Mutations at the interface of a nanobody and a tetratricopeptide repeat protein

The surface covered by the binder is a largely helical face of a tetratricopeptide repeat protein from Nostoc sp. It includes a nonpolar patch rich in leucine and, beside it, a helix in which glutamates lie among small alanines. The binder is a nanobody (VHH) that meets this face mainly through its CDR2 and CDR3 loops.

Target sequence: MKQKPDDVVAYVRLAKLLSDQNKTEAALALFQQALKIEPSVQIYTDLGMWLLDIQKPEEAIAAFQEALRLNPGHQNAAQAFNKLQHNSHDR

Starting nanobody: QVQLQESGGGLVQAGGSLRLSCAASGRTISTYNMGWFRKAPGKEREFVAAILSGGDRTYYADSVKGRFAFSRDNAKNTVYLQMNSLKPEDTAVYYCVAAEELPLLFRLSSQWDYWGQGTQVTVSS

Predicted starting complex, target first:
Amino acid sequence: MKQKPDDVVAYVRLAKLLSDQNKTEAALALFQQALKIEPSVQIYTDLGMWLLDIQKPEEAIAAFQEALRLNPGHQNAAQAFNKLQHNSHDR
Amino acid sequence: QVQLQESGGGLVQAGGSLRLSCAASGRTISTYNMGWFRKAPGKEREFVAAILSGGDRTYYADSVKGRFAFSRDNAKNTVYLQMNSLKPEDTAVYYCVAAEELPLLFRLSSQWDYWGQGTQVTVSS
Repeated sequence: MKQKPDDVVAYVRLAKLLSDQNKTEAALALFQQALKIEPSVQIYTDLGMWLLDIQKPEEAIAAFQEALRLNPGHQNAAQAFNKLQHNSHDR
Repeated sequence: QVQLQESGGGLVQAGGSLRLSCAASGRTISTYNMGWFRKAPGKEREFVAAILSGGDRTYYADSVKGRFAFSRDNAKNTVYLQMNSLKPEDTAVYYCVAAEELPLLFRLSSQWDYWGQGTQVTVSS
């Protein structure tokens, strides 16, 4: 596969599909490739959401922090990050 | 390339305390993600703790939360694992680990690039 911006979107979509098949390590590798090509606020935010979907909330916090380091004003990452800090064992 | 050397292991009675040190050389650790893993006989490597470079946040395995404290001393290029209220199940070889890039699943040993030689911790009952 060529290393283009469209490839990054495809990597994230394929990672989510592989994750649905319980192939978490393969999904992780695709997120790592996407970040190598385009370490962007959007990719880190997508990573954080994916980590939540696979029940890894502390790892998701780290991903959202990275998104906020790149753009402190990013509302979706900030909302997710703040929610996770308040939601440690209450449910 | 960073090189890691653990120290401070030993024999301690249950309920006791021990402080592990991990001295880094070759590179300054202030920008590294740092962690600790352990391996007990007959078990896989197990995540213990991490300090991630992007936010001063520390993370712990559930089995050690409230008992262990992970800290970084950039002036000495060293990290520490303070282990309190030790239990026999804490007996293991403890490894200092590092990664330059964010370890996306930091509880997995495969996410960490640099490994020390390990230091033995033995907790007697």

Residues are numbered sequentially along each chain, without an antibody numbering scheme. Every structure and every effect on binding described here is a computed estimate, presumably sensible but never measured.

In the starting model, CDR3 residue Leu104 lies against target Leu28, Gln32, Leu35 and Leu47, and its neighbor Leu105 against target Leu28 and Leu51. Binder Leu102 rests on target Ala62. Target Glu58 and Glu59 contact binder Phe106 and form salt bridges with binder Arg107. In CDR2, Arg57 meets target Ile61 and Tyr59 meets target Glu58, which also pairs with Lys65 of the nanobody framework.

All mutations are in the binder. Each step is made from, and compared with, the best design so far, called the baseline.

Step 1. Gly54→Ser in CDR2 with Leu108→Tyr in CDR3 is computed to be unfavorable. Gly54 only grazes target Gln65, and Leu108 has no lasting contact with the target. The variant cannot be placed reliably on the target, and the old contacts do not explain why.

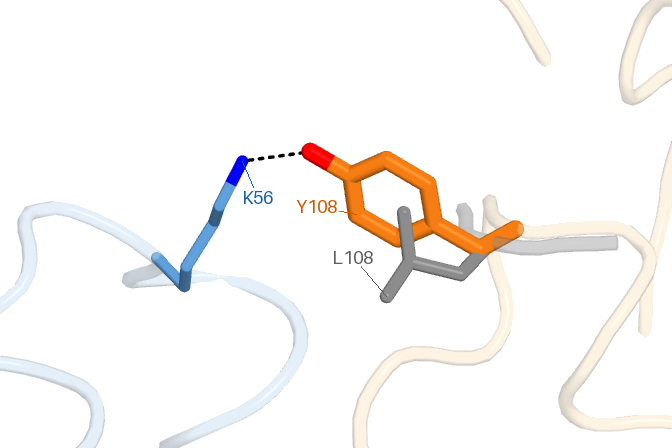
Leu108→Tyr near target Lys56, with the old side chain in gray, the new one in orange and the target in blue. Throughout, dashed lines are the polar contacts of just the one model drawn; the text counts only contacts that most of the models share.

Step 2. With Arg57→Glu and Tyr59→Leu in CDR2, predicted affinity decreases. The original side chains lie on target Ile61 and Glu58, respectively, and no dependable arrangement emerges for their replacements. Reversing a positive charge near an acidic helix may be costly, as may losing the aromatic ring, but the effects cannot be separated.

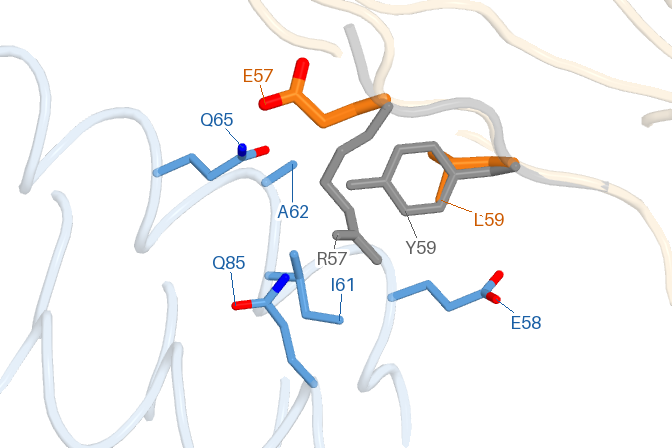
Arg57→Glu and Tyr59→Leu, overlaid on the baseline pose, with target Glu58, Ile61, Ala62, Gln65 and Gln85.

Step 3. The calculation disfavors Leu102→Ser in CDR3. Leucine covers the methyl group of target Ala62, whereas the serine variant has no well-defined binding mode. A small polar side chain is probably a poor cover for this nonpolar spot.

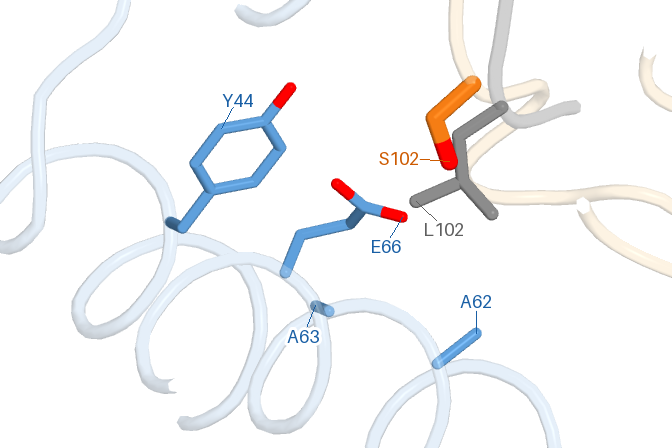
Leu102→Ser with target Tyr44, Ala62, Ala63 and Glu66.

Step 4. Tyr59→Lys together with Arg107→Lys decreases predicted affinity. Tyr59 leans on target Glu58, and Arg107 bridges target Glu58 and Glu59, while the contacts of the lysines are uncertain. Lysine keeps the charge of arginine but lacks its broad guanidinium group, which is well suited to engaging neighboring carboxylates. The loss of the tyrosine could equally be responsible.

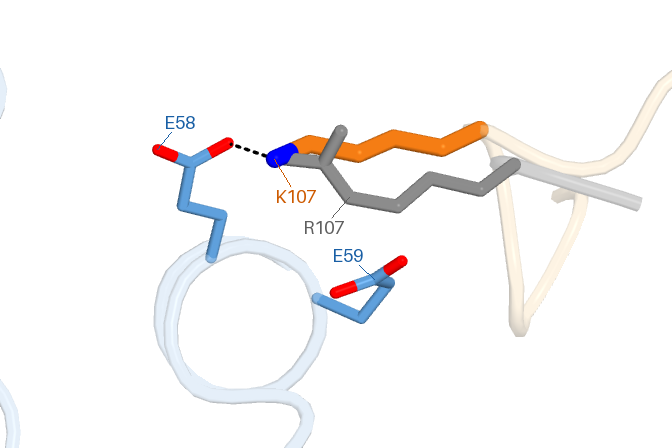
Arg107→Lys beside target Glu58 and Glu59.

Step 5. Ser109→Thr in CDR3 is disfavored by the calculation. Ser109 makes no persistent contact with the target, yet adding a methyl group leaves the complex poorly defined. The contacts offer no explanation, although a β-branched residue might alter the shape of the loop.

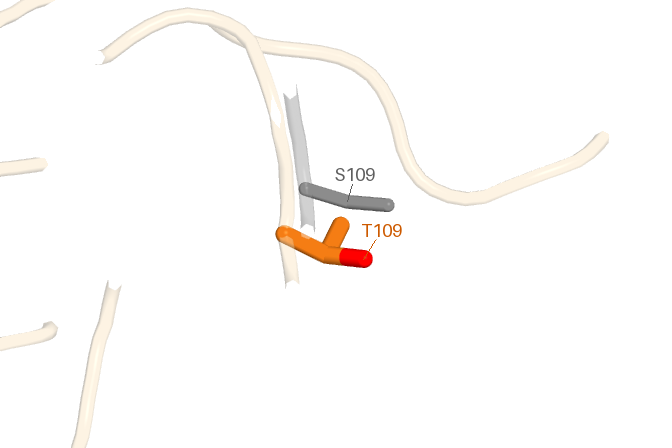
Ser109→Thr, with no target residue near enough to be drawn.

Step 6. The pair Gly54→Ser and Glu100→Arg is computed to be unfavorable. Gly54 lies at the fringe of the interface by target Gln65, and Glu100 in CDR3 has no steady partner on the target. The variant yields no trustworthy complex, so the cause remains open.

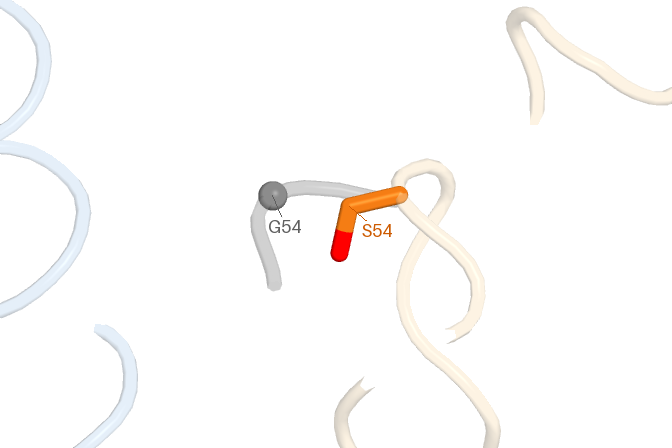
Gly54→Ser, overlaid on the baseline pose, with no target residue within drawing range.

Step 7. Phe106→Lys in CDR3 lowers predicted affinity. The phenyl ring lies across target Glu58 and Glu59, and the lysine variant finds no settled position. Although lysine complements their charge, glutamates also have nonpolar methylene groups, and a flat ring may cover these better than a flexible cation does.

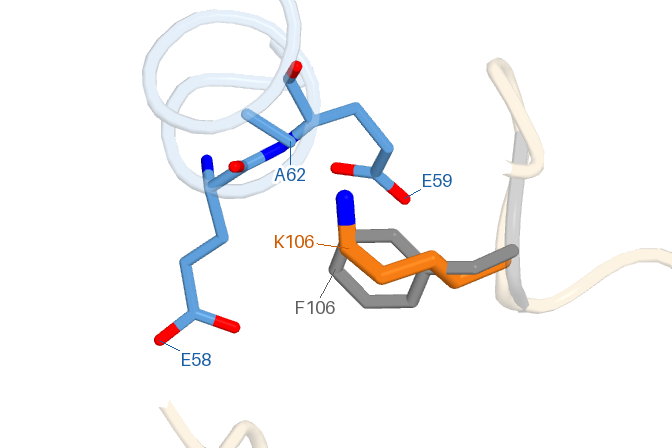
Phe106→Lys, superposed on the baseline pose, with target Glu58, Glu59 and Ala62.

Step 8. Leu102→Trp combined with Leu105→Lys is disfavored by the calculation. Leu102 contacts target Ala62, and Leu105 contacts target Leu28 and Leu51, but the new side chains cannot be located with confidence. The indole may be too bulky, or the lysine may be ill suited to the edge of the leucine patch.

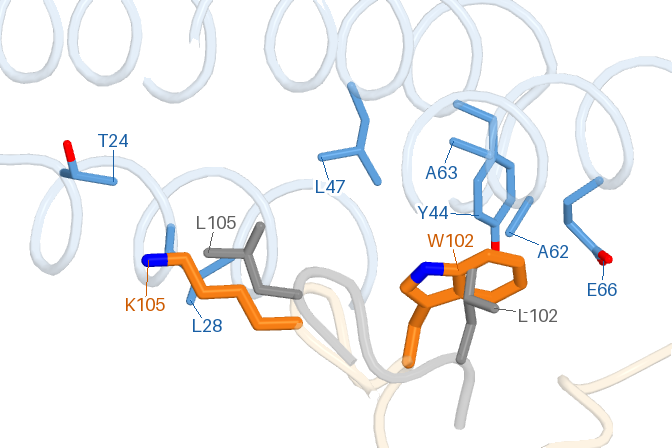
Leu102→Trp and Leu105→Lys among target residues including Leu28, Tyr44, Leu47, Ala62 and Glu66.

Step 9. For Gln111→Lys in CDR3, predicted affinity decreases. Gln111 merely brushes target Leu28 and Gln32, and the variant's placement is unreliable. Such faint contacts do not account for the result. The starting nanobody is still the baseline.

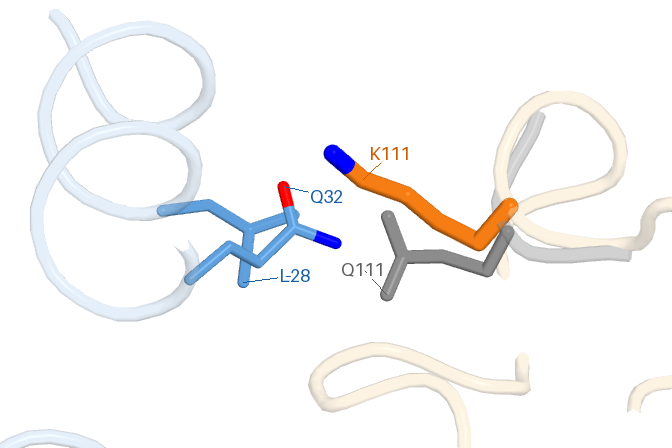
Gln111→Lys, overlaid on the baseline pose, near target Leu28 and Gln32.

Step 10. Gly54→Ser with Leu102→Phe is computed to be favorable, and both mutations enter the baseline. Where leucine reaches only target Ala62, Phe102 fits among target Tyr44, Leu47, Ala62, Ala63 and Glu66. Ser54 replaces a glancing contact with target Gln65 by a hydrogen bond to target Glu66. Elsewhere, binder Tyr59 gains contact with target Ala62, and binder Leu104 with target Phe31. The ring appears to fill space left by the small alanines. Since Gly54→Ser also occurs in the disfavored steps 1 and 6, the phenylalanine is a tempting explanation, but neither mutation is tested alone.

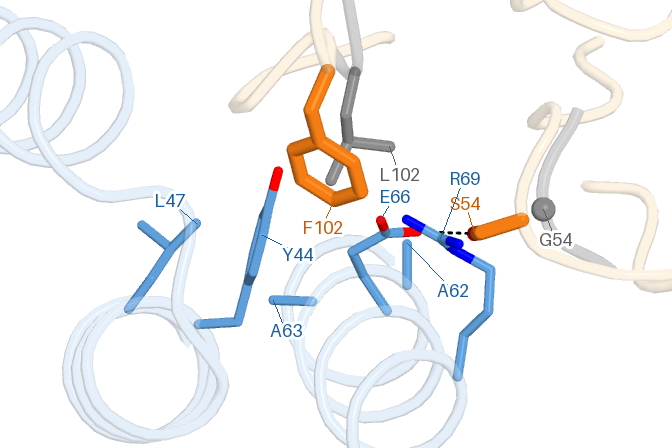
Leu102→Phe and Gly54→Ser with target Tyr44, Leu47, Ala62, Ala63, Glu66 and Arg69.

Step 11. Gly55→Arg in CDR2 with Leu105→Asp leaves predicted affinity essentially unchanged, and neither is kept. Arg55 lies along target Gln65, which glycine hardly reaches. Asp105 retains the leucine's contact with target Leu28 and forms a salt bridge to target Lys56, but it also approaches the negative charge of target Glu59. Binder Arg57 gains a hydrogen bond to target Gln85, while binder Phe102 loses touch with target Leu47. These gains and costs plausibly cancel.

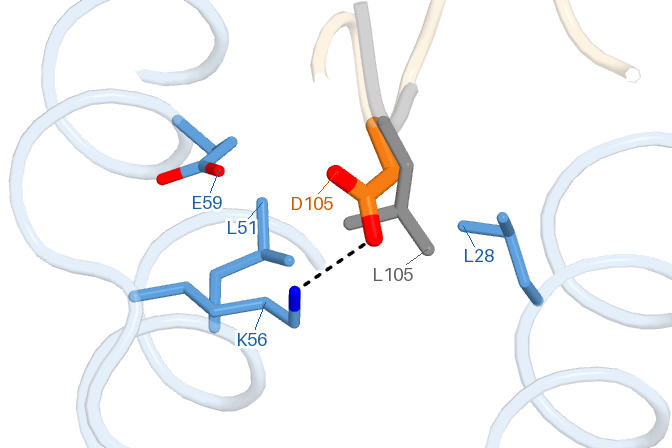
Leu105→Asp with target Leu28, Leu51, Lys56 and Glu59.

Step 12. The calculation disfavors Arg107→Tyr. Arginine rests against target Glu58 and forms salt bridges with it and with target Glu59, whereas the tyrosine variant has no convincing bound position. A neutral phenol cannot reproduce those ion pairs, so this single mutation suggests that they matter.

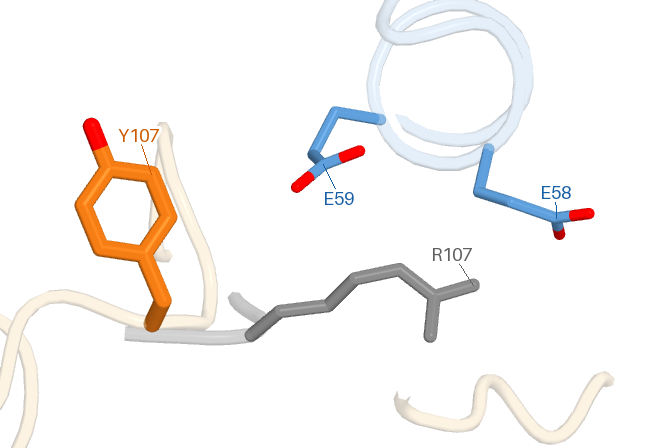
Arg107→Tyr beside target Glu58 and Glu59.

Step 13. With Leu104→Pro in CDR3, predicted affinity increases greatly, and the variant becomes the baseline. Proline keeps contact with target Leu28, Gln32 and Leu47 but gives up target Phe31 and Leu35. Binder Arg57 shifts from target Ile61 to Gln65, and binder Phe106 from target Glu58 to Ala62. Target Glu58 also loses its contact with binder Tyr59 and comes near the like charge of binder Asp62. These exchanges do not in themselves explain so large a gain. Proline restricts backbone rotation, and it may hold CDR3 in a shape that fits the site while still presenting a nonpolar surface.

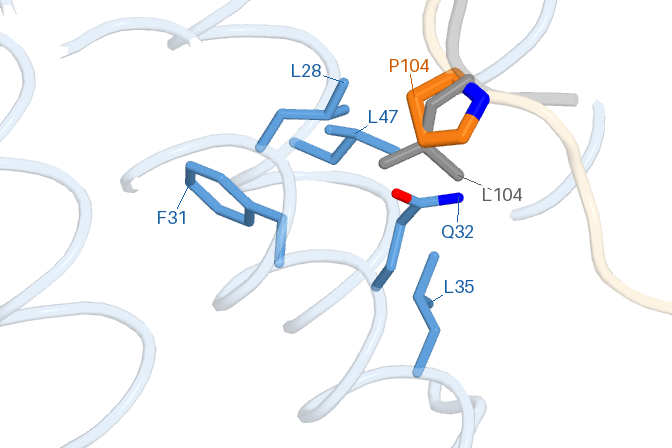
Leu104→Pro with target Leu28, Phe31, Gln32, Leu35 and Leu47.

Step 14. Pro104→Gly together with Arg107→Ser is computed to be unfavorable. In place of the proline's close fit, glycine only skims target Leu28, Gln32, Leu51 and Glu59. Ser107 loses the salt bridges and scarcely reaches target Glu59. Binder Arg57 and Tyr59 gain contact with target Ile61, and binder Phe102 gains a backbone hydrogen bond with target Gln32, but these evidently do not compensate. A looser loop and the missing charge may both contribute.

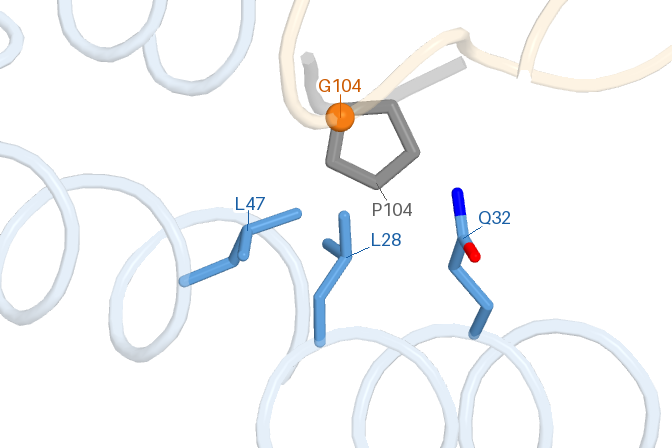
Pro104→Gly with target Leu28, Gln32 and Leu47.

Step 15. Phe102→Leu with Arg107→Gln is strongly disfavored by the calculation. The mutations remove the ring seated among target Tyr44, Leu47, Ala62, Ala63 and Glu66, as well as the charge paired with target Glu58 and Glu59. No reliable complex remains. The result is consistent with steps 10 and 12, though it does not apportion the loss.

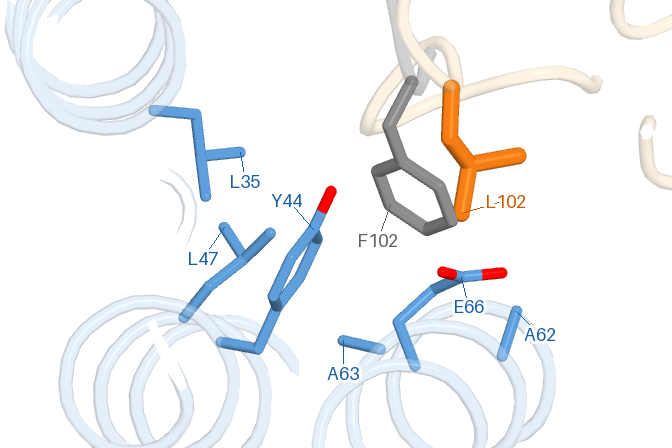
Phe102→Leu, superposed on the baseline pose, with target Leu35, Tyr44, Leu47, Ala62, Ala63 and Glu66.

Step 16. Gly55→Gln with Ala99→Ser is favored by the calculation, and both are carried forward. Gly55 has no stable contact in the baseline, whereas Gln55 lies along target Gln65 and hydrogen bonds to target Glu66 and the backbone of target Ala62. Position 99 in CDR3 has no regular target partner before or after. Binder Ser54, Arg57 and Phe106 also gain contacts with target Arg69, Ile61 and Glu58, respectively. Glutamine seems to have the reach and the amide group to engage this helix, although an indirect contribution from Ser99 cannot be excluded.

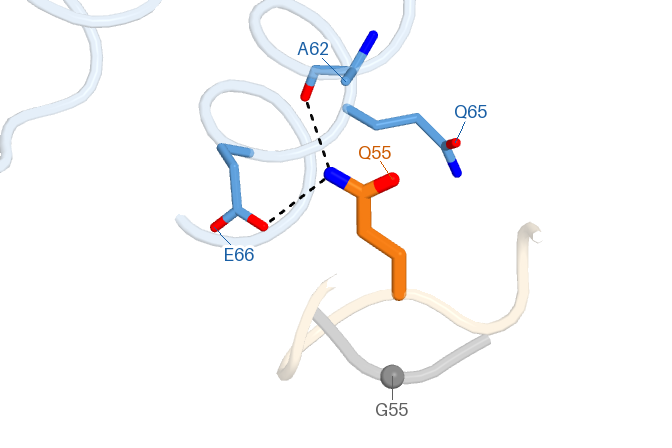
Gly55→Gln with target Ala62, Gln65 and Glu66.

Step 17. Gln55→Ser and Pro104→Leu together decrease predicted affinity sharply. Serine hydrogen bonds to target Gln65 but lacks the glutamine's bonds to target Ala62 and Glu66. Leucine recovers contact with target Phe31 and Leu35, and binder Tyr59 again meets target Glu58. Either mutation may contribute to the loss, but as in step 13, the design with the wider contact at position 104 is predicted to bind more weakly.

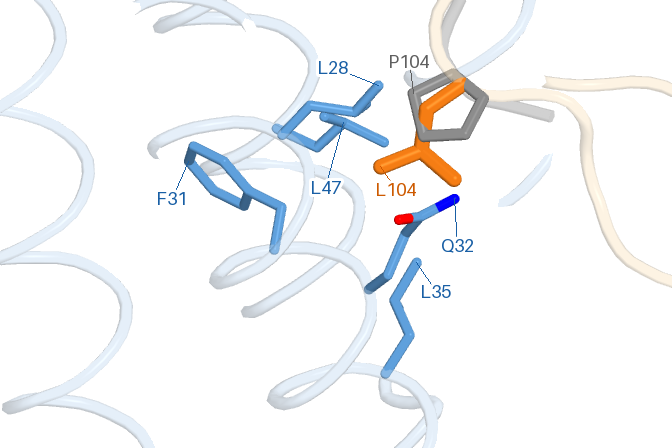
Pro104→Leu with target Leu28, Phe31, Gln32, Leu35 and Leu47.

Step 18. Leu108→Tyr, now made alone, is computed to be highly unfavorable. Leucine has no consistent target contact, while tyrosine forms a hydrogen bond to target Lys56. At the same time, binder Leu105 loses contact with target Leu51. The larger ring may disturb the seating of CDR3 at a cost that a surface hydrogen bond cannot repay, which would also fit step 1.

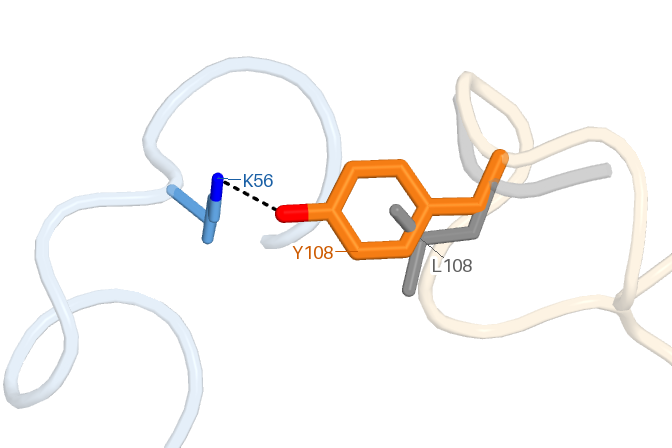
Leu108→Tyr beside target Lys56.

Step 19. With Tyr59→Ser and Phe106→Thr, predicted affinity decreases steeply. In the baseline both rings touch target Ala62, and Phe106 also covers target Glu58 and Glu59. The variant has no clearly defined position on the target. Small hydroxyl side chains probably leave this helix poorly covered, though the share of each mutation is unknown.

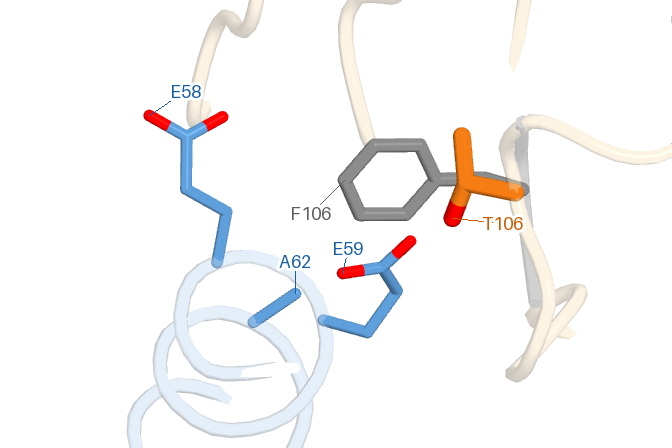
Phe106→Thr, overlaid on the baseline pose, with target Glu58, Glu59 and Ala62.

The best design overall is that of step 16, which carries Gly54→Ser, Gly55→Gln, Ala99→Ser, Leu102→Phe and Leu104→Pro. The calculation favors it strongly over the starting nanobody and models its interface with confidence.

Final nanobody: QVQLQESGGGLVQAGGSLRLSCAASGRTISTYNMGWFRKAPGKEREFVAAILSSQDRTYYADSVKGRFAFSRDNAKNTVYLQMNSLKPEDTAVYYCVASEEFPPLFRLSSQWDYWGQGTQVTVSS

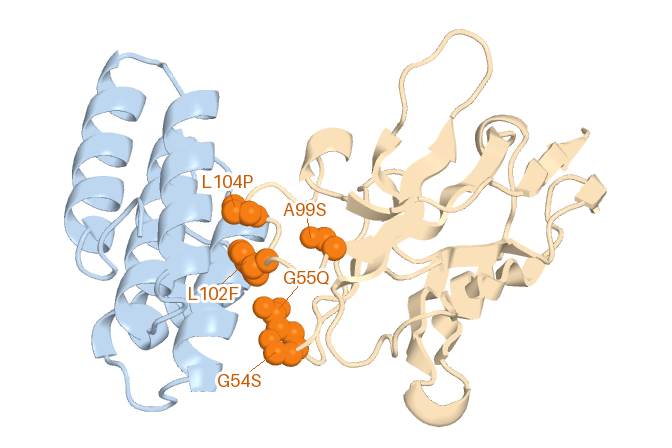
The whole final complex, with the target in pale blue, the binder in pale orange and the side chains that differ from the start as orange spheres.

Against this target, the predictions favor a CDR3 that covers the nonpolar patch and pairs with the glutamates beside it. Proline at binder position 104, over target Leu28, Gln32 and Leu47, is the only gain traced to a single mutation, and it may act through loop shape. The favored designs place phenylalanine at 102 among target Tyr44, Leu47, Ala62 and Ala63, and they keep Phe106 and Arg107 against target Glu58 and Glu59. Binder Leu105 extends the cover to target Leu51 and Lys56, although an aspartate that pairs with that lysine is tolerated in one combination.

In CDR2, the predictions favor neutral hydrogen-bonding side chains, Ser54 and Gln55, directed at target Glu66. Binder Arg57 stays by target Ile61, Gln65 and Gln85, and binder Tyr59 over target Ala62. The evidence for all these CDR2 positions comes from paired mutations. The contacts of binder Lys65 with target Glu58 and of binder Glu101 with target Lys36 complete the interface but are untested.

The calculation argues against serine at binder position 102, lysine in place of the ring at 106, and loss of the arginine at 107. It also disfavors tyrosine at 108, threonine at 109 and lysine at 111, even though the original residues there have little or no contact with the target. An added hydrogen bond or salt bridge does not by itself raise predicted affinity, and it seems most useful where the existing fit of CDR3 is preserved.